User: The target is the knottin scorpion toxin-like domain-containing protein from Daucus carota subsp. sativus.

Target sequence: MAKSLYFYLIVALLYFSGTMSEVDAQKRCIKTLDPNNCVLSSCKQTCFTQYKGNGVCIAKSGGQSYRCDCVYNCGEELSPL

Starting minibinder: SEFQAVVDILNANPDSEEVFLKVLYFLTDQIDRSESNPDVLKGLKKMVSKLSKKQIEKIIKTFKKYADPQDAKEYEEKLLALLN

This is the structural model for those sequences.
Amino acid sequence: MAKSLYFYLIVALLYFSGTMSEVDAQKRCIKTLDPNNCVLSSCKQTCFTQYKGNGVCIAKSGGQSYRCDCVYNCGEELSPL
Amino acid sequence: SEFQAVVDILNANPDSEEVFLKVLYFLTDQIDRSESNPDVLKGLKKMVSKLSKKQIEKIIKTFKKYADPQDAKEYEEKLLALLN
Repeated sequence: MAKSLYFYLIVALLYFSGTMSEVDAQKRCIKTLDPNNCVLSSCKQTCFTQYKGNGVCIAKSGGQSYRCDCVYNCGEELSPL
Repeated sequence: SEFQAVVDILNANPDSEEVFLKVLYFLTDQIDRSESNPDVLKGLKKMVSKLSKKQIEKIIKTFKKYADPQDAKEYEEKLLALLN
């Protein structure tokens, strides 16, 4: 089918020509790296090294402490825990 | 797009703290990515231009309530810069 081959050629050109810069946000997941403690710089560094993600310190219920959460691409993992 | 999905979710859930917290995770992540990815920046600016003043104010309130104070200040500044 010429339509099916044409479709695959278009998709291949987009992926191999470096036009993968998408305007849509990538699907992201959240993993808690430390539920009871968050040092902002360490949270961001650990999230980046383990998941290539963006770490944030989030106030827990009660406002007494922060958890370190990591936002990353779903399915990506660089280091085991 | 996922940017448009965020606008739609905020419109449908104007007073949901859970939704605004999820949006906090999304926005802080996209703002960070936009500093090295111009396509993310373009999509993020478009999304922010679709938000009402009231929605922007609630997002900032959510940053101040939940995020570390240093992050909250930085992300508020970066968010407001996207409106220009």

Every structure and outcome here is a computed prediction, with no laboratory measurement behind it.

The binder's Asp32, in helix 2, rests against target Asn54. Does Asp32→Leu improve binding over the starting parent?

Reply: No, predicted binding declines, and the mutant has no reliable pose. A hydrophobic leucine may be a poor neighbour for the polar amide of target Asn54.

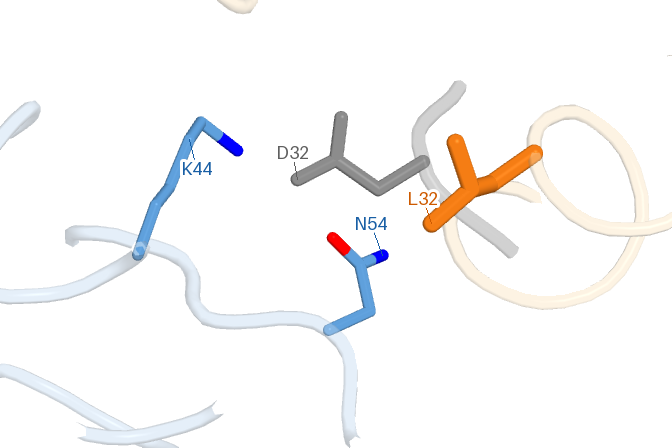
Asp32→Leu near target Lys44 and Asn54, with the old side chain gray, the new one orange and target residues blue. The close-ups each come from a single predicted structure, whose polar contacts are dashed; a bond that most other predictions lack is treated as absent in the text.

User: Tyr25, in helix 2, contacts target Ile30, Val56, Ile58, Asp69 and Val71 and hydrogen-bonds to Arg67 and Asp69. Loop residue Ala67 grazes target Cys57 and Tyr66. Would Tyr25→Phe/Ala67→Tyr outcompete the parent?

Reply: No, it is predicted to lose, and its placement is uncertain. Phenylalanine lacks tyrosine's hydrogen-bonding hydroxyl, which may matter, but the added bulk at 67 could also contribute.

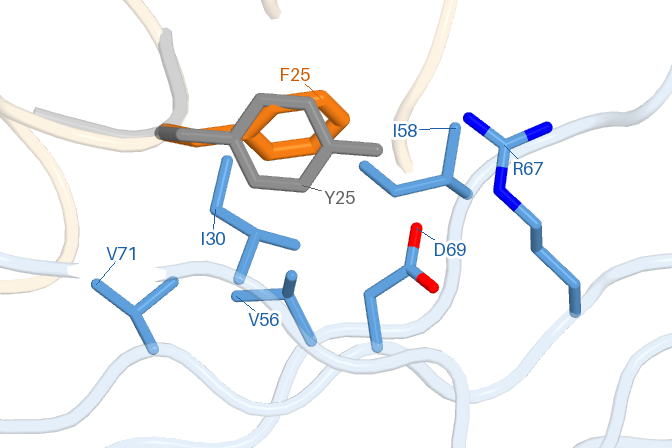
Tyr25→Phe overlaid on the parent's pose, with target Ile30, Val56, Ile58, Arg67, Asp69 and Val71.

User: The binder's Tyr66, in helix 4, lies against target Ile58 and shares a backbone hydrogen bond with Ala59. Binder Pro69, in helix 5, brushes target Tyr66. Does Tyr66→Arg/Pro69→Asp favour or disfavour binding?

Reply: It disfavours predicted binding. No dependable complex emerges, so contacts cannot show whether either new charge is responsible.

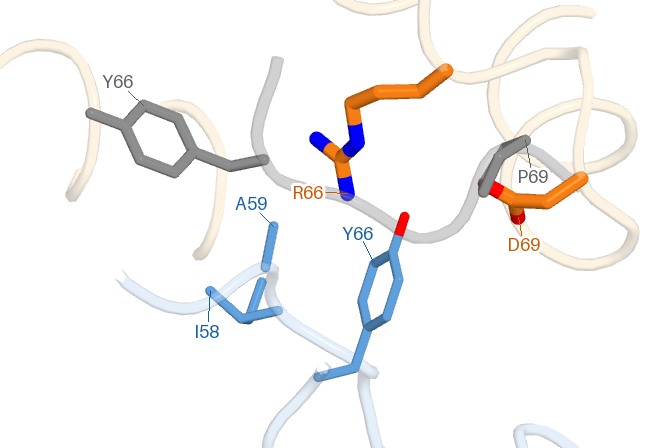
Tyr66→Arg/Pro69→Asp overlaid on the parent's pose, with target Ile58, Ala59 and Tyr66.

User: Phe3, in helix 1, has no consistent target contact, while Pro69 just reaches target Tyr66. Does Phe3→Met/Pro69→Leu weaken or strengthen the association?

Reply: It weakens the modelled association and leaves the pose unresolved. Such sparse contacts explain little, though either mutation might alter the binder's own shape.

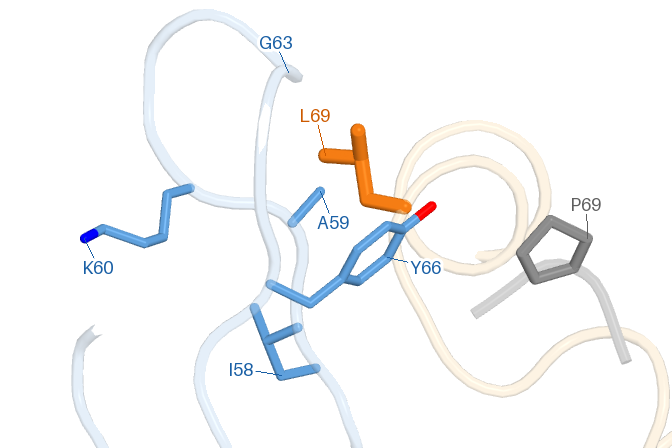
Pro69→Leu overlaid on the parent's pose, with target Ile58, Ala59, Lys60, Gly63 and Tyr66.

User: Binder Ser1 makes no lasting target contact, and Phe26, in helix 2, sits against target Ala25. Estimate whether Ser1→Asn/Phe26→Trp improves, impairs or maintains binding.

Reply: It is expected to impair binding, with no trustworthy pose. Tryptophan may be too large here, although its effect is not isolated.

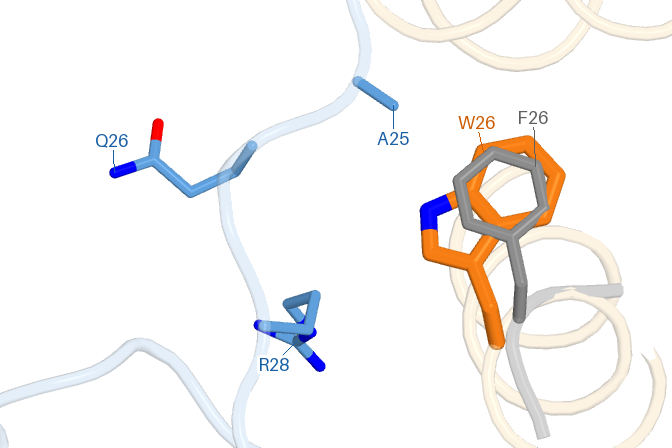
Phe26→Trp overlaid on the parent's pose, with target Ala25, Gln26 and Arg28.

User: Asp29, in helix 2, forms a salt bridge with target Arg28, hydrogen-bonds to Asn54 and touches Val71. Asp71, in helix 5, contacts target Leu40 and pairs with Lys44. Does Asp29→Tyr/Asp71→Gly bind better than the parent?

Reply: Yes, predicted binding improves, and this mutant becomes the parent. Tyr29 lies against target Arg28, Val71 and Tyr72 and hydrogen-bonds to Gln26, while Gly71 scarcely reaches target Leu40. As the pose shifts, binder Glu2 leaves target Ala25 for a salt bridge with Arg28, and binder Thr28 hydrogen-bonds to target Asn54 and touches Val56. The ring's broad surface and these new contacts may outweigh the lost salt bridges, but neither mutation can be credited alone.

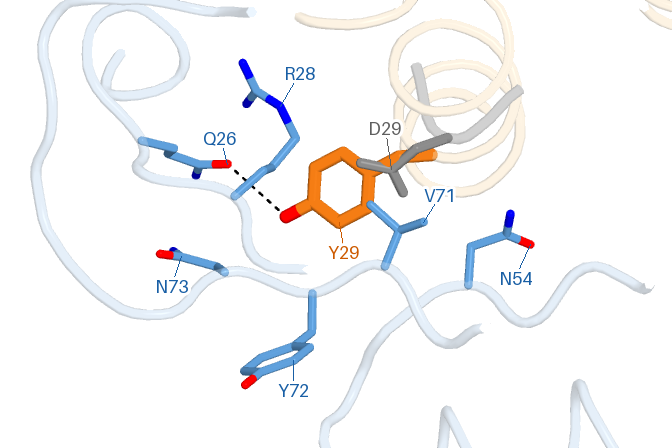
Asp29→Tyr with target Gln26, Arg28, Asn54, Val71, Tyr72 and Asn73.

User: Ile9, in helix 1, touches target Leu81. Binder loop residue Asp68 contacts target Leu40, Cys57 and Tyr66, with a backbone hydrogen bond to Cys57. Would Ile9→Thr/Asp68→Gly outcompete the new parent?

Reply: No, it is predicted to lose heavily, without a settled pose. Glycine may loosen the loop and remove packing surface, while threonine makes position 9 less hydrophobic.

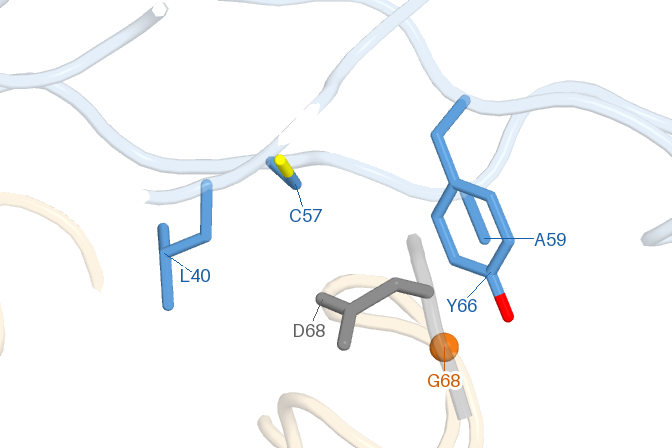
Asp68→Gly with target Leu40, Cys57, Ala59 and Tyr66.

User: Leu24, in helix 2, grazes target Ile58, and binder Tyr66 retains its backbone bond to target Ala59. Does Leu24→Phe/Tyr66→Met favour or disfavour binding?

Reply: It strongly disfavours computed binding, and the binder cannot be placed reliably. Methionine could make the same backbone bond, so the contacts leave this unexplained.

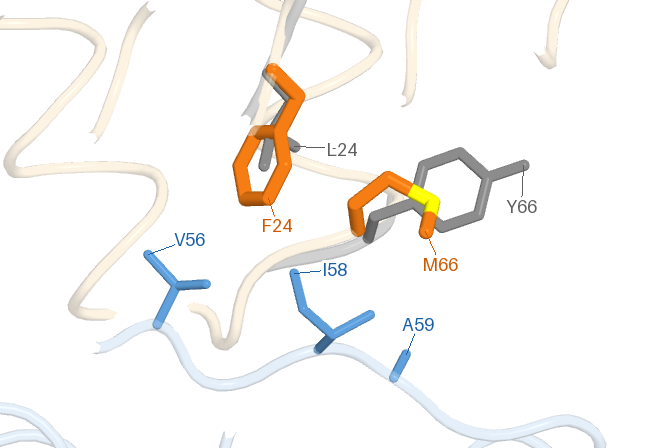
Leu24→Phe/Tyr66→Met overlaid on the parent's pose, with target Val56, Ile58 and Ala59.

User: Binder Asp68 sits against target Leu40, Cys57 and Tyr66, and Tyr75, in helix 5, hydrogen-bonds to target Lys44 and Asn54. Does Asp68→Phe/Tyr75→Gly weaken or strengthen the association?

Reply: It greatly weakens the predicted association, leaving no clear pose. Glycine cannot supply tyrosine's side-chain bonds and may destabilize the helix, while phenylalanine may not suit the loop.

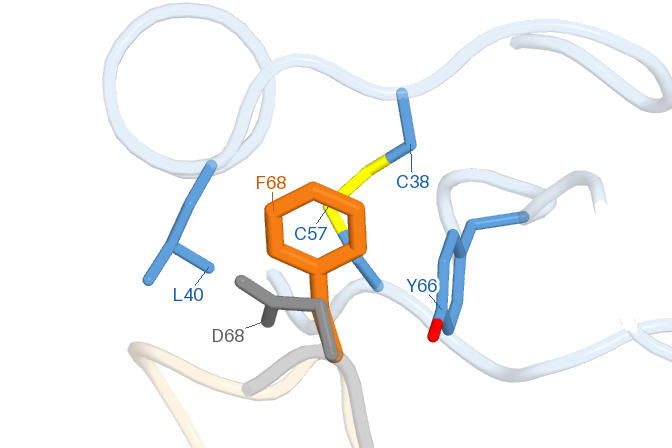
Asp68→Phe overlaid on the parent's pose, with target Cys38, Leu40, Cys57 and Tyr66.

User: Binder Ala67 only brushes target Cys57 and Tyr66. Estimate whether Ala67→Leu improves, impairs or maintains binding.

Reply: It is expected to improve binding greatly, and is carried into the parent. Leu67 settles against target Val56 in a shifted pose, while binder Tyr25 leaves that valine and binder Thr28 loses its hydrogen bond to target Asn54. Leucine probably covers a hydrophobic spot that alanine is too short to reach.

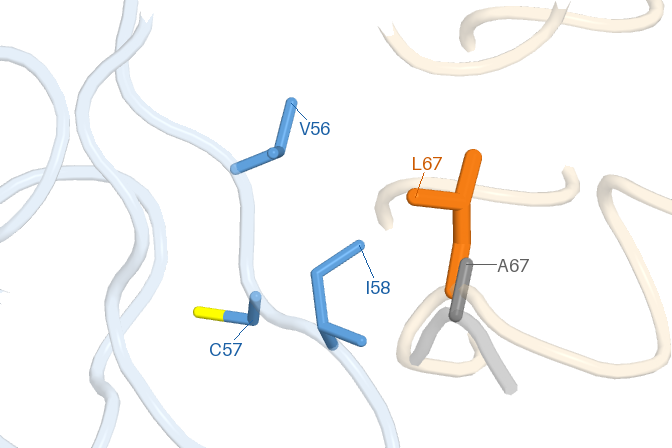
Ala67→Leu with target Val56, Cys57 and Ile58.

User: Binder Tyr25 now contacts target Ile30, Ile58, Asp69 and Val71, still hydrogen-bonding to Arg67 and Asp69. Binder Pro69 rests on target Tyr66. Does Tyr25→Met/Pro69→Leu bind better than this parent?

Reply: No, predicted binding declines sharply, with no dependable pose. Losing tyrosine's ring and hydroxyl is a plausible cause, as is losing proline's rigidity.

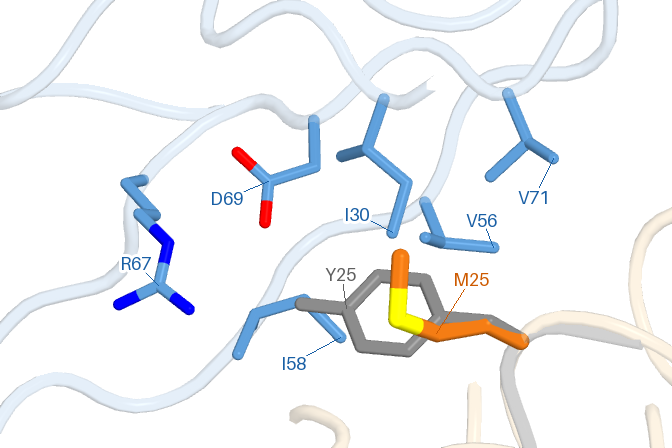
Tyr25→Met overlaid on the parent's pose, with target Ile30, Val56, Ile58, Arg67, Asp69 and Val71.

User: Val6, in helix 1, has no regular target contact, and Arg33, in helix 2, just reaches target Asn54. Does Val6→Asp/Arg33→Pro weaken or strengthen the association?

Reply: It weakens the modelled association severely. Neither new residue steadily touches the target, yet the pose moves. Binder Glu2 and Asp32 lose their salt bridges to target Arg28 and Lys44, and Tyr25 loses its bond to target Arg67. The effect may be indirect, since proline can distort a helix and aspartate can disturb hydrophobic packing.

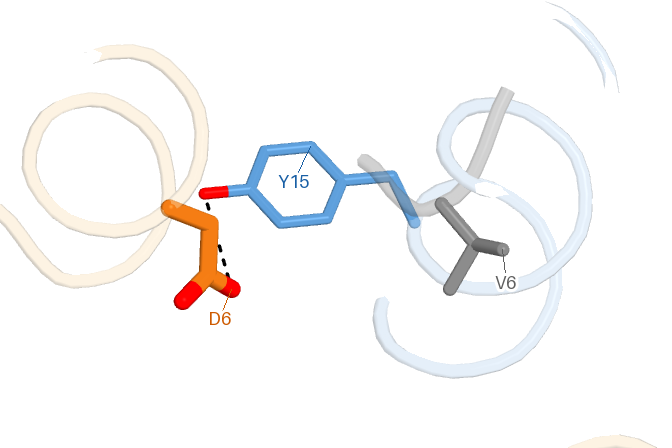
Val6→Asp with target Tyr15, the parent overlaid on the mutant's pose.

User: Glu2, in helix 1, pairs with target Arg28, and Tyr25 spans the hydrophobic patch and target Arg67 and Asp69. Does Glu2→Leu/Tyr25→Met favour or disfavour binding?

Reply: It strongly disfavours predicted binding. Leu2 has no lasting contact, and Met25 keeps only target Ile30 and Ile58. Both mutations remove polar interactions, so they may share the cost.

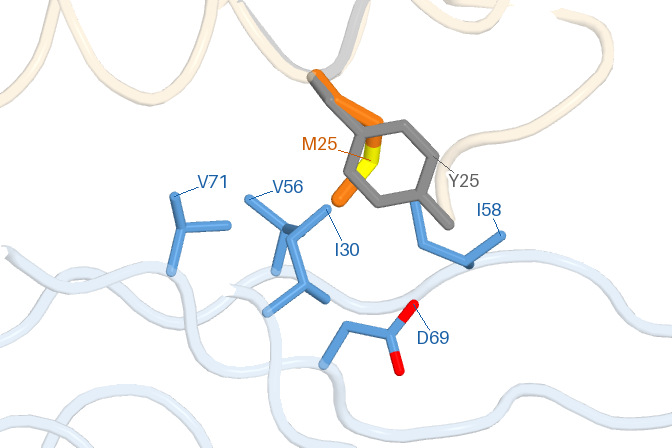
Tyr25→Met with target Ile30, Val56, Ile58, Asp69 and Val71, the parent overlaid on the mutant's pose.

User: Tyr25 has those same partners, and binder Asp32 touches target Asn54 and forms a salt bridge with Lys44. Does Tyr25→Met/Asp32→Lys weaken or strengthen the association?

Reply: The computed association is much weaker. Met25 again reaches only the isoleucines, and Lys32 touches target Asn54 without the salt bridge. In the altered pose, binder Glu74 pairs with target Lys44, but binder Glu2, Pro69 and Tyr75 lose their respective links to target Arg28, Tyr66 and Lys44. Repulsion between the lysines may compound the loss of tyrosine.

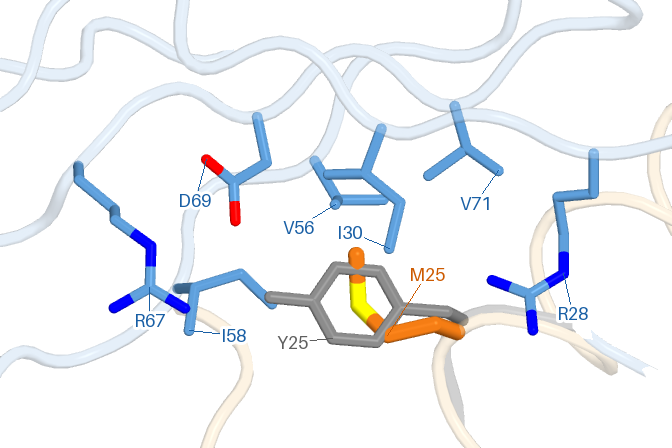
Tyr25→Met with target Arg28, Ile30, Val56, Ile58, Arg67, Asp69 and Val71.

User: Binder Asp68 contacts target Cys57 and Tyr66, with a backbone bond to Cys57. Estimate whether Asp68→Phe alone improves, impairs or maintains binding.

Reply: It is expected to impair binding greatly. Phe68 keeps those contacts, but the binder shifts. Its Tyr66 gains target Ile58, while its Thr28, Tyr29 and Pro69 lose target Val56, Tyr72 and Tyr66, respectively. A small polar side chain may help set this loop's geometry, with consequences across the interface.

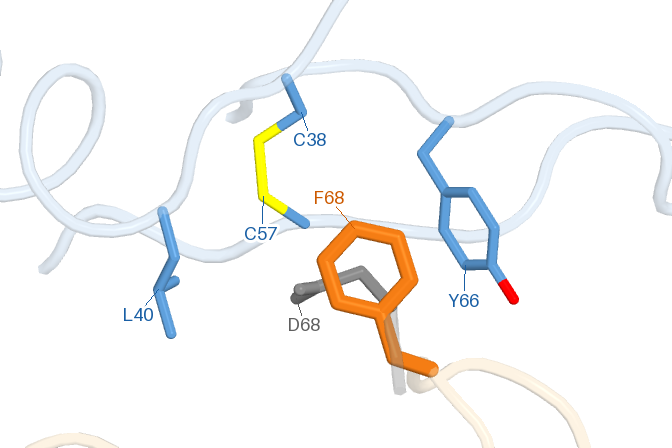
Asp68→Phe with target Cys38, Leu40, Cys57 and Tyr66.

User: Binder Asp32 engages target Lys44 and Asn54, and binder Tyr66 bonds to the backbone of target Ala59. Does Asp32→Glu/Tyr66→Asn bind better than the parent?

Reply: Yes, predicted binding improves, making this the parent. Asn66 preserves the backbone bond, and Glu32 touches target Asn54 but lacks the salt bridge. The pose shifts, and binder Pro69 no longer rests on target Tyr66. These contacts neither explain the gain nor show which mutation supplies it.

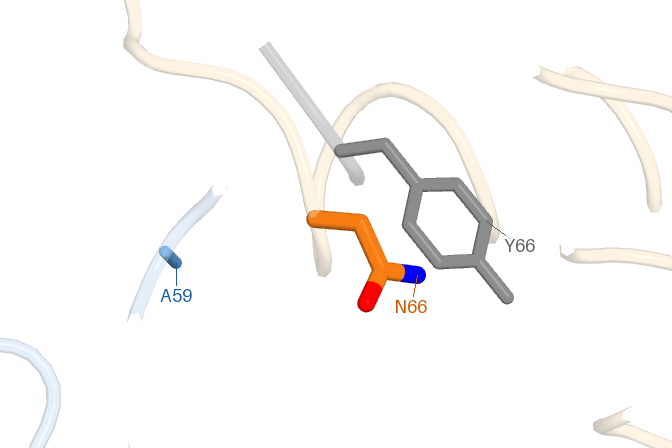
Tyr66→Asn with target Ala59.

User: Binder Leu67 touches target Val56, and binder Asp68 contacts target Cys57 and Tyr66. Would Leu67→Tyr/Asp68→Val outcompete this parent?

Reply: No, it is predicted to lose by a wide margin. Tyr67 reaches target Val56 and Ile58, while Val68 keeps aspartate's contacts and adds target Leu40. The binder moves, its Tyr29 gaining target Asn73 and its Glu74 pairing with target Lys44. However, Tyr25 loses its bond to target Arg67 and its packing against Asp69, and Thr28 loses a backbone bond to target Asn54. Extra loop contact may come at the expense of helix 2's fit.

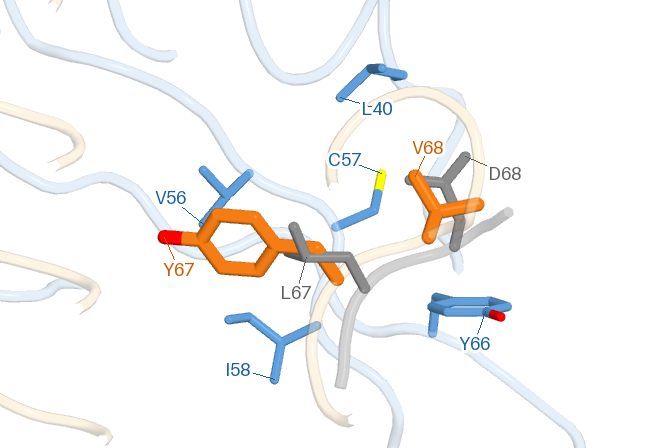
Leu67→Tyr/Asp68→Val with target Leu40, Val56, Cys57, Ile58 and Tyr66.

User: Which design ranks best overall?

Reply: The one carrying Asp29→Tyr/Asp32→Glu/Tyr66→Asn/Ala67→Leu/Asp71→Gly. It is predicted to bind far better than the start, with a confidently modelled interface.

Its sequence: SEFQAVVDILNANPDSEEVFLKVLYFLTYQIERSESNPDVLKGLKKMVSKLSKKQIEKIIKTFKKNLDPQGAKEYEEKLLALLN

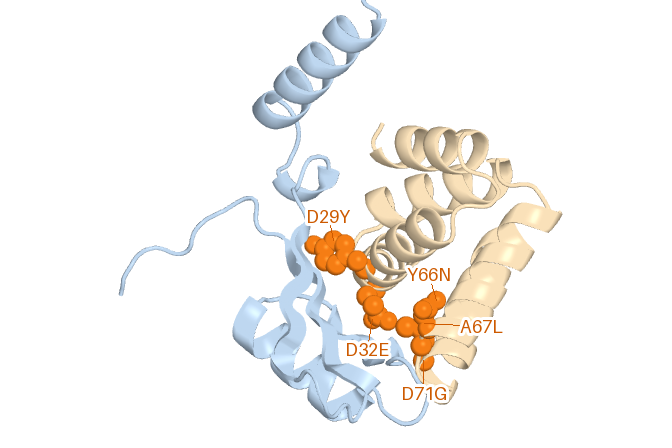
The whole final complex, with the target pale blue, the binder pale orange and side chains that differ from the start as orange spheres.

User: What does this target want from a binder?

Reply: The predictions favour two tyrosines on helix 2. Tyr25 covers target Ile30, Ile58 and Val71 while hydrogen-bonding to Arg67 and Asp69, and Tyr29 lies against target Arg28, Val71 and Tyr72. In the binder's loop, they favour aspartate at 68 and leucine at 67 against target Val56, the only gain traced to a single mutation. Binder positions 66 and 68 make backbone bonds to target Ala59 and Cys57, and 66 needs no aromatic ring.

Around this core, binder Glu2 and Phe26 meet target Arg28, Gln70 touches target Leu40, and Tyr75 hydrogen-bonds to target Lys44 and Asn54. That asparagine also contacts binder Thr28 and position 32, where an acidic side chain appears preferred.

The predictions argue most directly against leucine at 32 and phenylalanine at 68. Paired mutations also suggest avoiding replacements for Tyr25, other nonpolar residues at 68, proline at 33 and glycine at 75.